The target is DNA-directed RNA polymerase subunit Rpo4, from a Thermoproteota archaeon.

Target sequence: MEEVKGSRRPISLPEAKEILDRVWSTREEEDLEITQRSIRDYVRRFSKINADKARKLVKFLVEEVGISEKHAIQLVNIVPLTRDEIRVFLFKDYPLLTGEKYDEILRALKAAIEAS

Starting minibinder: QNLFDFLREIFPSFDDEVIDVIVNLIENLGVSRPIFAAMFGDEEKYEEKLEELTNVVLPGASEEQREEFKEMLKELVEYEMNQ

Computed backbone of the complex, before any changes:
């Protein structure tokens, strides 16, 4: 039986950025390996909202909209800005999600990216 | 071989915390971009996004390691799309 060391909770891209900024903050630029720099640059380039906003948005999506944390994290990572794009992540598991719920998700995503 | 052990072998100098962050990034963001392309039926974009992620995670790895990693990514994408 495979034992998970600690509870592996999924994290969003902004949270990954926060962790990597902390863990690698004491290193000189020339001390970072090529992979460390590649990954740091990736998360910095594609992290569209800060970690605090990301955590709040995930919480809102789970608690108010009622989707899983995994799907909420996917939405926060990609920040799709159209209903059709949001549907790509949600339609299989949430076929009864109403148009009003999609509009609510869309508004939350737009607000989060505009405020960052 | 799971993704954590694979990356541990390639990057033995990385702390387990860093490896875990990379695994989370791959499982929660990295495969989402190829899934998005695959759901829109764009095979070229799908392969492009897989290659992009491979270049980010394994910029200095051998072609053999990169191909093995891409196969693991494809398996993750298939698993996610079939759940």
């Amino acid at each position: 039986m495979e034992e998970v060391k600690g509870s592996r909770r999924p994290i969003s891209l902004p949270e990954a950025k926060e962790i990597l900024d902390r863990v690698w903050s004491t290193r000189e630029e020339e001390d970072l390996e090529i992979t460390q720099r590649s990954i740091r640059d990736y998360v910095r380039r594609f992290s569209k909202i800060n970690a605090d906003k990301a955590r709040k948005l995930v919480k809102f999506l789970v608690e108010e909209v009622g989707i899983s944390e995994k799907h909420a994290i996917q939405l926060v990572n990609i920040v799709p800005l159209t209903r059709d794009e949001i549907r790509v992540f949600l339609f299989k598991d949430y076929p009864l999600l109403t148009g009003e719920k999609y509009d609510e998700i869309l508004r939350a995503l737009k607000a989060a990216i505009e405020a960052s | 071989q799971n993704l954590f052990d694979f990356l541990r072998e390639i990057f033995p100098s990385f702390d387990d915390e860093v490896i875990d962050v990379i695994v989370n990034l791959i499982e929660n963001l990295g495969v989402s971009r190829p899934i998005f392309a695959a759901m829109f039926g764009d095979e070229e974009k799908y392969e492009e996004k897989l290659e992009e992620l491979t270049n980010v995670v394994l910029p200095g790895a051998s072609e053999e390691q990169r191909e093995e990693f891409k196969e693991m990514l494809k398996e993750l994408v298939e698993y996610e799309m079939n759940q």

All structures and effects on binding here are computed predictions, not measurements.

## Candidate 1: Leu29, Ser32 and Glu80

The binder substitutions are Leu29 to Ala, Ser32 to Gly and Glu80 to Tyr. In helix 2, Leu29 rests against target Leu13, Tyr42 and Asn77, and Ser32 grazes target Gln74 and Phe89. Glu80, in helix 4, forms a salt bridge with target Lys70.

In this variant, predicted recognition of the target is poorer. Ala29 no longer reaches Tyr42, Gly32 makes only faint contact, and Tyr80 meets Lys70 without a complementary charge. Lost packing and lost charge pairing could both contribute.

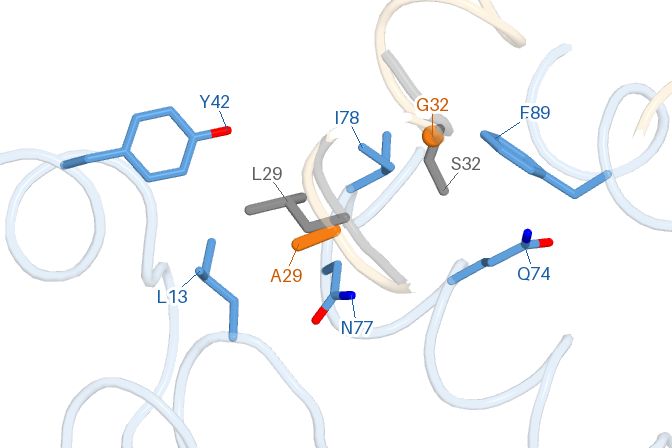
Leu29 to Ala and Ser32 to Gly near target Leu13, Tyr42 and Phe89, with old side chains gray, new ones orange and target residues blue. Dashes in these pictures mark polar contacts in a single prediction; the discussion ignores those that don't recur across predictions.

## Candidate 2: Val57, Glu80 and Met81

This candidate combines Val57 to Ser, Glu80 to Thr and Met81 to Gln. Val57, in helix 3, brushes target Thr35. In helix 4, Glu80 pairs with target Lys70 and the Met81 backbone hydrogen-bonds to target Lys92.

It would seem that these substitutions leave predicted affinity lower. None of the new residues holds a steady contact, and the binder shifts, losing helix 2 contacts with target Tyr42, Asn77 and Val88 while gaining others. Helix 4 may help set the binder's orientation.

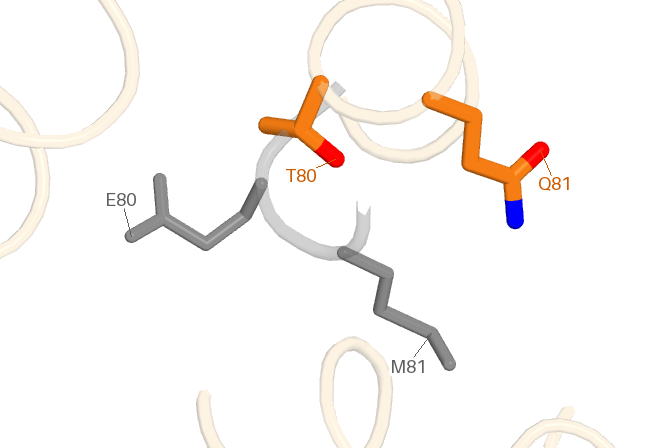
Glu80 to Thr and Met81 to Gln, with the old binder superimposed on the new pose.

## Candidate 3: Ile22

Ile22 to Phe changes a helix 2 residue that lies against target Ile39.

Annotation for the binder: Ile22 to Phe is predicted to make it bind worse. Phe22 keeps Ile39 and also reaches target Thr35, so lost contact is no explanation. The ring may simply fit less comfortably.

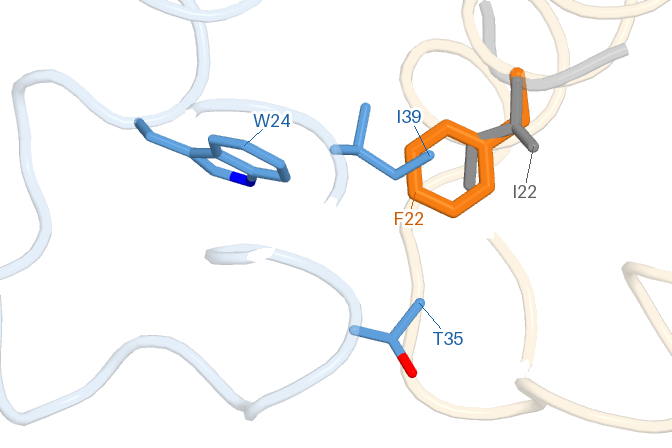
Ile22 to Phe beside target Trp24, Thr35 and Ile39.

## Candidate 4: Leu29

Leu29 to His alters the helix 2 side chain seated among target Leu13, Tyr42 and Asn77.

In the His29 variant, modelled recognition is better, and it becomes the incumbent. His29 keeps those neighbours, reaches target Phe46 and hydrogen-bonds to Tyr42. Binder Leu25 gains target Leu13, while binder Asp20 loses its salt bridge to target Arg8. Histidine probably suits this partly polar site because its ring can both pack and hydrogen-bond.

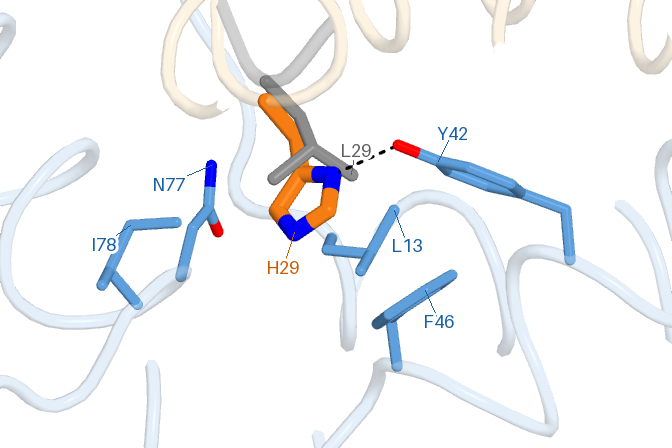
Leu29 to His among target Leu13, Tyr42, Phe46 and Asn77.

## Candidate 5: Asn28, Leu53 and Glu80

The substitutions are Asn28 to His, Leu53 to Glu and Glu80 to Met. The Asn28 backbone, in helix 2, hydrogen-bonds to target Asn77. Leu53, in helix 3, has no stable target contact, and Glu80 pairs with target Lys70.

It would seem that this combination leaves computed affinity far lower. The binder cannot be placed reliably, so its contacts are unknown. Met80 cannot form a salt bridge, and a charge at position 53 might disturb the fold.

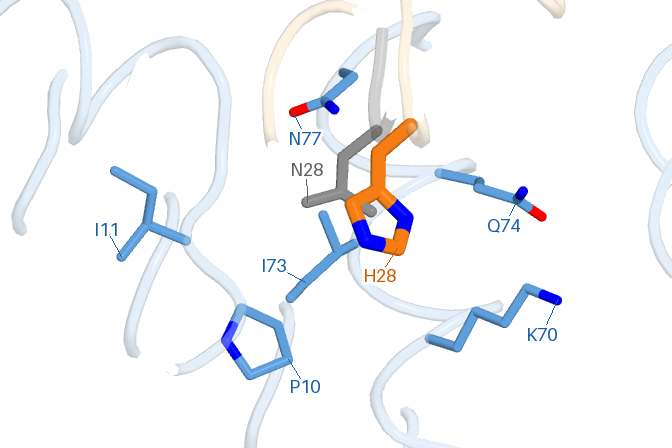
Asn28 to His near target Pro10, Lys70, Ile73 and Asn77.

## Candidate 6: Phe14

Phe14 to Ser replaces a loop residue lying against target Thr35 and Gln36.

Annotation for the binder: Phe14 to Ser is expected to weaken binding. Ser14 makes no lasting contact, although binder Asp20 regains its salt bridge to target Arg8. The aromatic ring likely covers surface that serine is too small to reach.

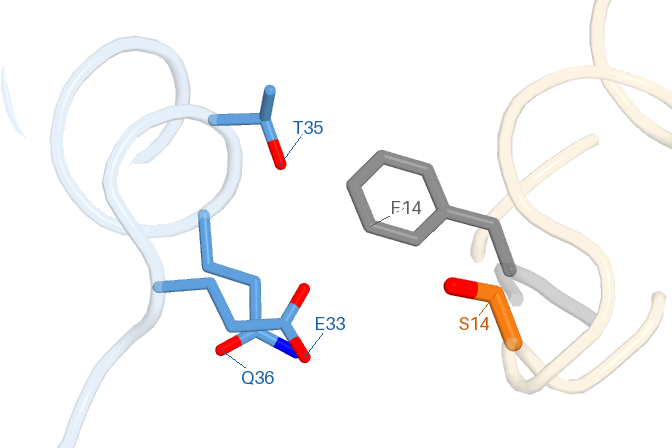
Phe14 to Ser beside target Glu33, Thr35 and Gln36.

## Candidate 7: Glu27, Val56 and Glu80

Glu27 to Pro comes with Val56 to Leu and Glu80 to Ser. Glu27, in helix 2, has no steady target partner. Val56, in helix 3, touches target Ile39 and Tyr42, and its backbone hydrogen-bonds to target Ser38. Glu80 pairs with target Lys70.

In this variant, predicted recognition is far poorer, with no dependable binding arrangement. Proline may disrupt helix 2, leucine may crowd the interface, and serine cannot keep the salt bridge, but these effects cannot be separated.

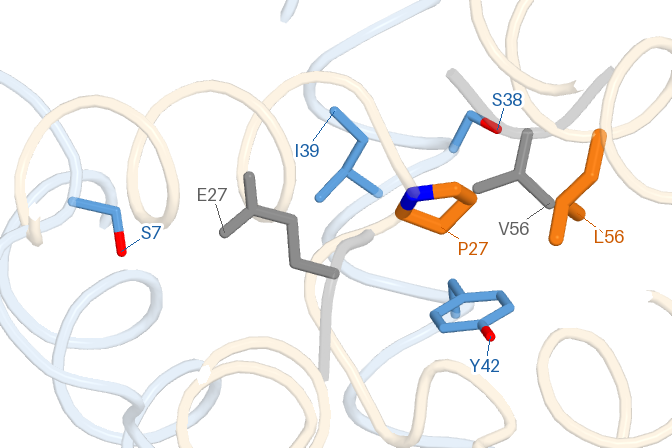
Val56 to Leu and Glu27 to Pro, overlaid on the earlier pose near target Ser7, Ser38, Ile39 and Tyr42.

## Candidate 8: Phe14, His29 and Ser32

The substitutions are Phe14 to Leu, His29 to Leu and Ser32 to Asp. Phe14 covers target Thr35 and Gln36, His29 hydrogen-bonds to target Tyr42, and Ser32 skims target Gln74 and Ile78.

It would seem that together they leave expected affinity much lower. No trustworthy placement emerges. Leu29 cannot make histidine's hydrogen bond, but the starting design tolerates it, so the smaller Leu14 or a charge beside hydrophobic Ile78 probably adds to the cost.

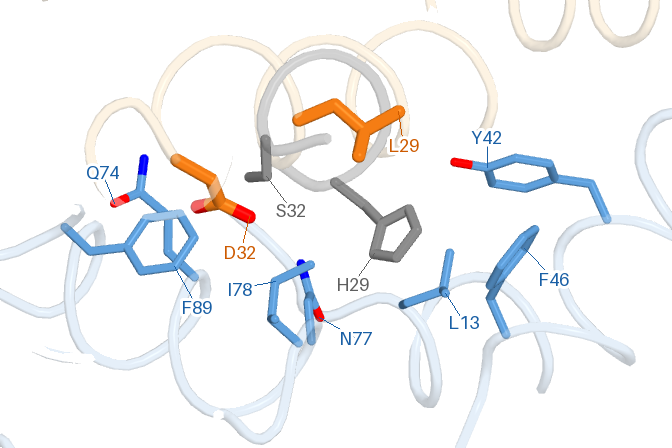
His29 to Leu and Ser32 to Asp, overlaid on the earlier pose near target Tyr42, Phe46 and Ile78.

## Candidate 9: Glu27

Glu27 to Lys reverses a helix 2 charge that has no steady contact with the target.

Annotation for the binder: Glu27 to Lys leaves predicted binding about the same, and it is not carried forward. Lys27 also finds no partner, which may explain the tolerance, though binder Phe36 and Met39 lose touch with target Val88.

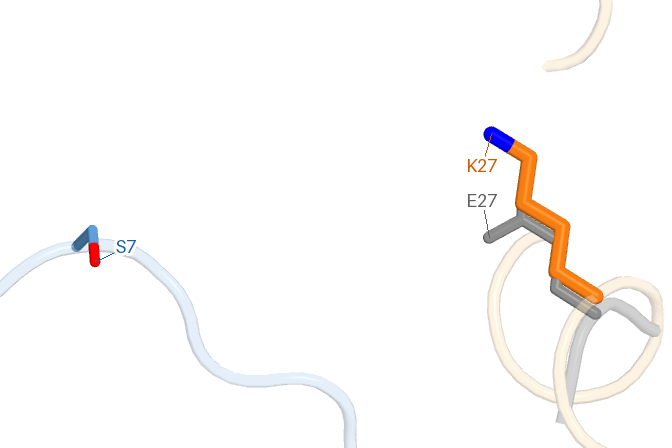
Glu27 to Lys near target Ser7.

## Candidate 10: Leu25, Val56 and Gly60

Leu25 to Val accompanies Val56 to Ala and Gly60 to Glu. Leu25, in helix 2, sits against target Leu13, Tyr42 and Val43. Val56 meets target Ser38, Ile39 and Tyr42, while Gly60, in a loop, has no steady contact.

In this variant, computed recognition is better, and it becomes the incumbent. Val25 keeps the same neighbours. Ala56 gives up Ile39 but retains Tyr42 and the backbone bond to Ser38. Glu60 lies against target Ile34 and hydrogen-bonds to target Thr35. Binder Leu53 now reaches Tyr42, and binder His29 and Phe36 reach target Ile78. Smaller side chains may let the helices settle closer, though no single substitution can be credited.

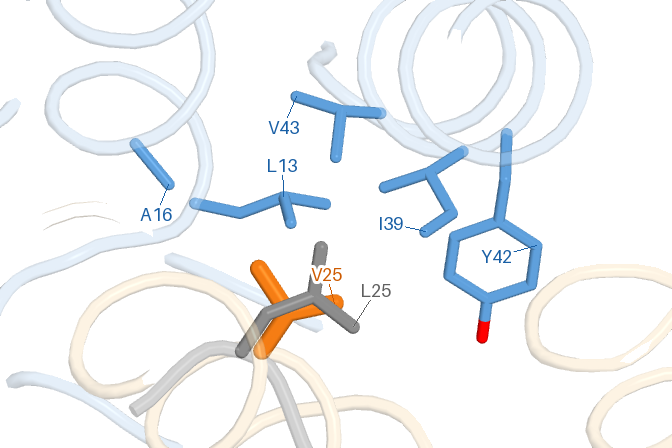
Leu25 to Val among target Leu13, Tyr42 and Val43.

## Candidate 11: Glu52, Val57 and Asn82

The substitutions are Glu52 to Ile, Val57 to Ala and Asn82 to Pro. In helix 3, Glu52 has no regular target partner and Val57 grazes target Thr35 and Ile39. Near the binder's end, the Asn82 backbone hydrogen-bonds to target Lys92.

It would seem that this set leaves modelled affinity far lower. The complex is too uncertain to show why. Proline might distort the backbone facing Lys92, or alanine might loosen the binder's own packing.

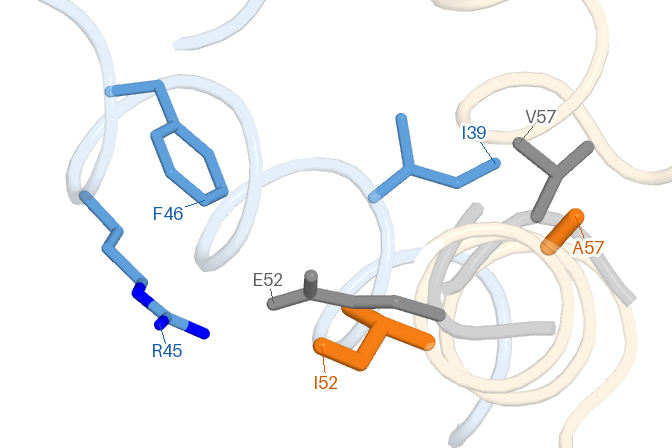
Val57 to Ala and Glu52 to Ile, overlaid on the earlier pose near target Ile39, Arg45 and Phe46.

## Candidate 12: Arg33

Arg33 to His changes a helix 2 residue resting on target Phe46.

Annotation for the binder: Arg33 to His is predicted to make it bind worse. His33 keeps Phe46 and adds target Ile78, and binder Asn24 gains a bond to the target Arg9 backbone. However, binder Asn28 loses target Ile73, and binder Glu60 loses its bond to target Thr35. These distant losses may outweigh the gains.

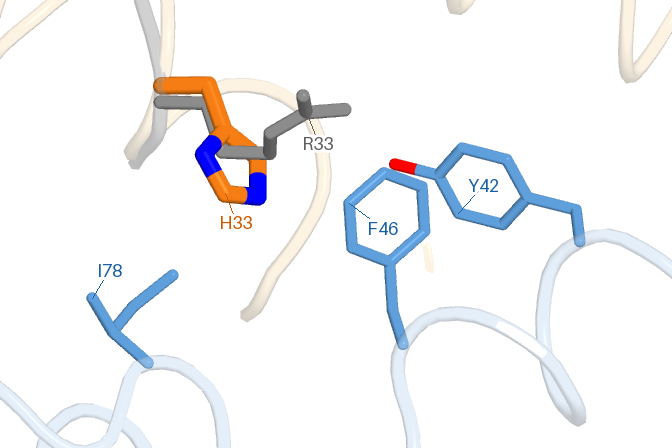
Arg33 to His beside target Tyr42, Phe46 and Ile78.

## Candidate 13: Glu60

Glu60 to Tyr replaces the loop residue that touches target Ile34 and hydrogen-bonds to target Thr35.

In the Tyr60 variant, predicted recognition is poorer. Tyr60 keeps Ile34 but lacks the hydrogen bond, and binder Pro59 leaves target Ser38, though binder Gln83 gains a bond to target Lys70. Glutamate may seat this loop better than a bulky ring.

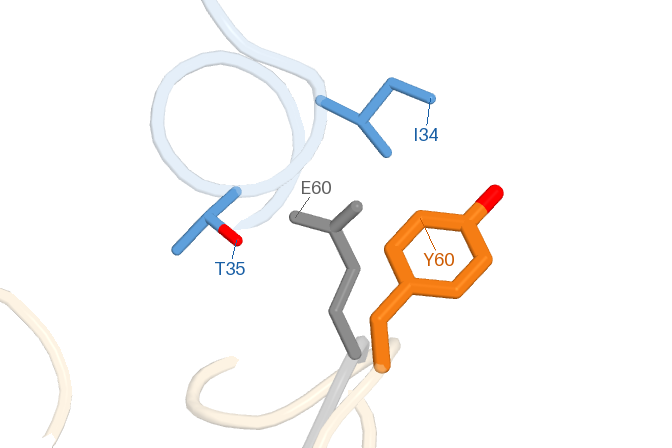
Glu60 to Tyr beside target Ile34 and Thr35.

## Candidate 14: Phe36

Phe36 to Ile alters a helix 2 residue spread across target Ile78, Glu85, Val88 and Phe89.

It would seem that Phe36 to Ile leaves predicted affinity higher, and this candidate becomes the incumbent. Ile36 retains only Phe89, while binder Phe40 reaches Glu85 and binder Asn24 bonds to the target Arg9 backbone. The smaller side chain may allow the rest of the helix to fit better.

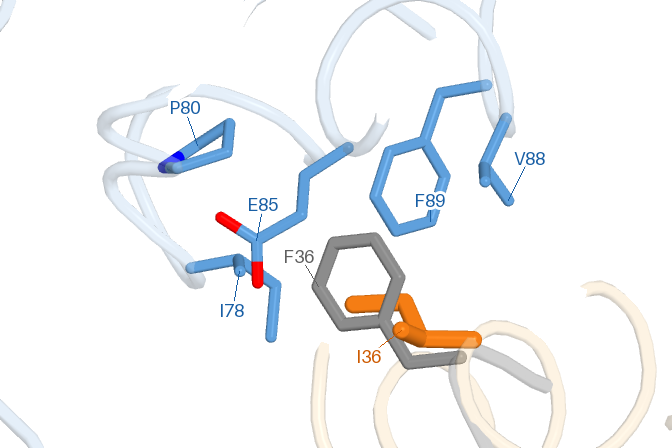
Phe36 to Ile near target Ile78, Glu85, Val88 and Phe89.

## Candidate 15: Asn28

Asn28 to Asp changes a helix 2 residue that now hydrogen-bonds to target Lys70, touches target Ile73 and bonds through its backbone to target Asn77.

Annotation for the binder: Asn28 to Asp is computed to make it bind far worse. Asp28 only brushes Asn77, and binder Phe14, Asn24 and Val25 lose contacts too. Despite the nearby lysine, the site seems to prefer a neutral amide, perhaps because aspartate's side chain donates no hydrogen bond and is costly to bury.

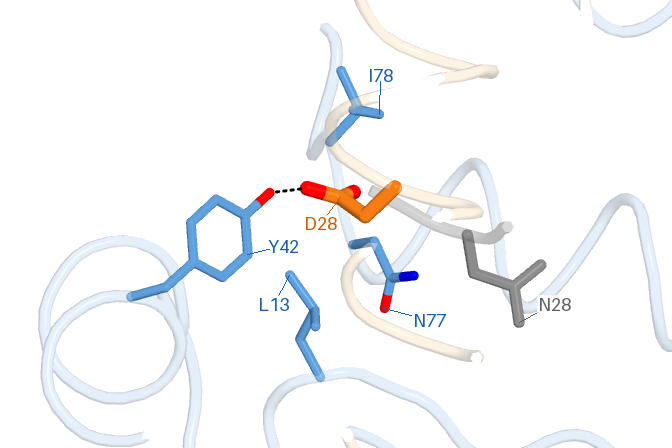
Asn28 to Asp near target Leu13, Tyr42 and Asn77, with the old binder superimposed on the new pose.

## Candidate 16: Asn28, Ser32 and Arg33

Asn28 to Asp joins Ser32 to Asn and Arg33 to Phe, all in helix 2. Asn28 engages target Lys70, Ile73 and Asn77, and Ser32 lies against target Ile78 and Phe89. Arg33 rests on target Phe46, near the like charge of target Arg45.

In this variant, modelled recognition is far poorer. Asp28 keeps the backbone bond to Asn77 but trades Lys70 and Ile73 for target Pro10 and a salt bridge with target Arg8. Asn32 adds a bond to target Gln74, and Phe33 covers Phe46 and Ile78. These contacts do not explain so large a drop, but candidate 15 makes Asp28 the likely cause.

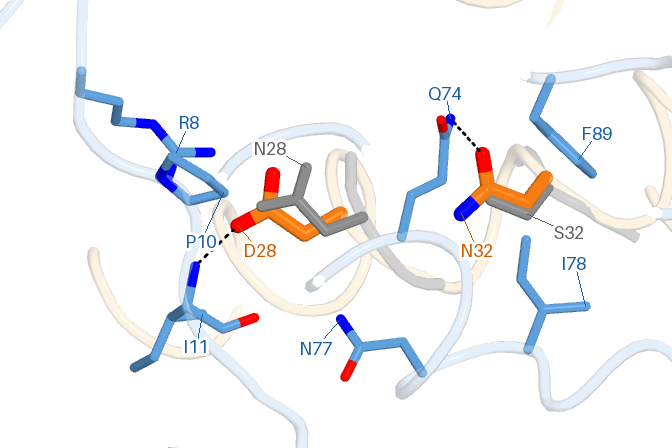
Asn28 to Asp and Ser32 to Asn near target Arg8, Gln74, Asn77 and Phe89.

## What the predictions favor

The best design is candidate 14, with far better predicted binding than the start. It carries Leu25 to Val, Leu29 to His, Phe36 to Ile, Val56 to Ala and Gly60 to Glu.

Final sequence: QNLFDFLREIFPSFDDEVIDVIVNVIENHGVSRPIIAAMFGDEEKYEEKLEELTNAVLPEASEEQREEFKEMLKELVEYEMNQ

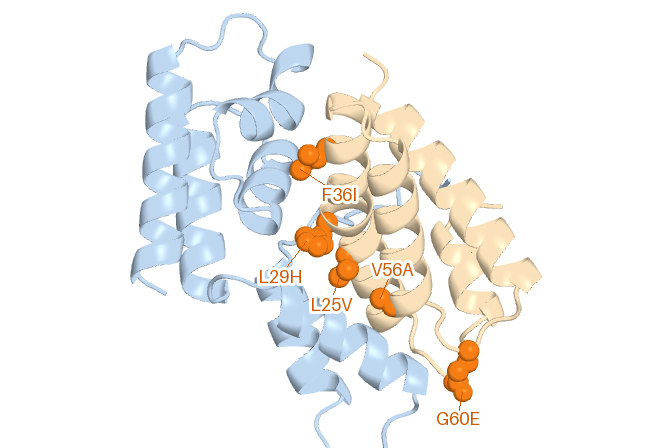
The final complex, with the target pale blue, the binder pale orange and side chains that differ from the start as orange spheres.

Binder helix 2 carries most of the interface. The predictions favor histidine at position 29, packing and hydrogen-bonding at target Tyr42, and neutral asparagine at 28, beside target Lys70, Ile73 and Asn77. They prefer isoleucine to phenylalanine at binder positions 22 and 36, even though the ring touches more of the target.

Elsewhere on the binder, they favor keeping the aromatic Phe14 against target Thr35 and Gln36. Compact Val25 and Ala56 are supported only as a group with Glu60, which outperforms tyrosine although its bond to Thr35 is absent from the final model. Glu80 opposite target Lys70 seems worth retaining, but is never changed alone.

The predictions argue against aspartate at binder position 28 above all, and also against serine at 14 and histidine at 33. Proline within helix 2 and new negative charges at 32 or 53 are suspect, though that evidence comes only from combined substitutions.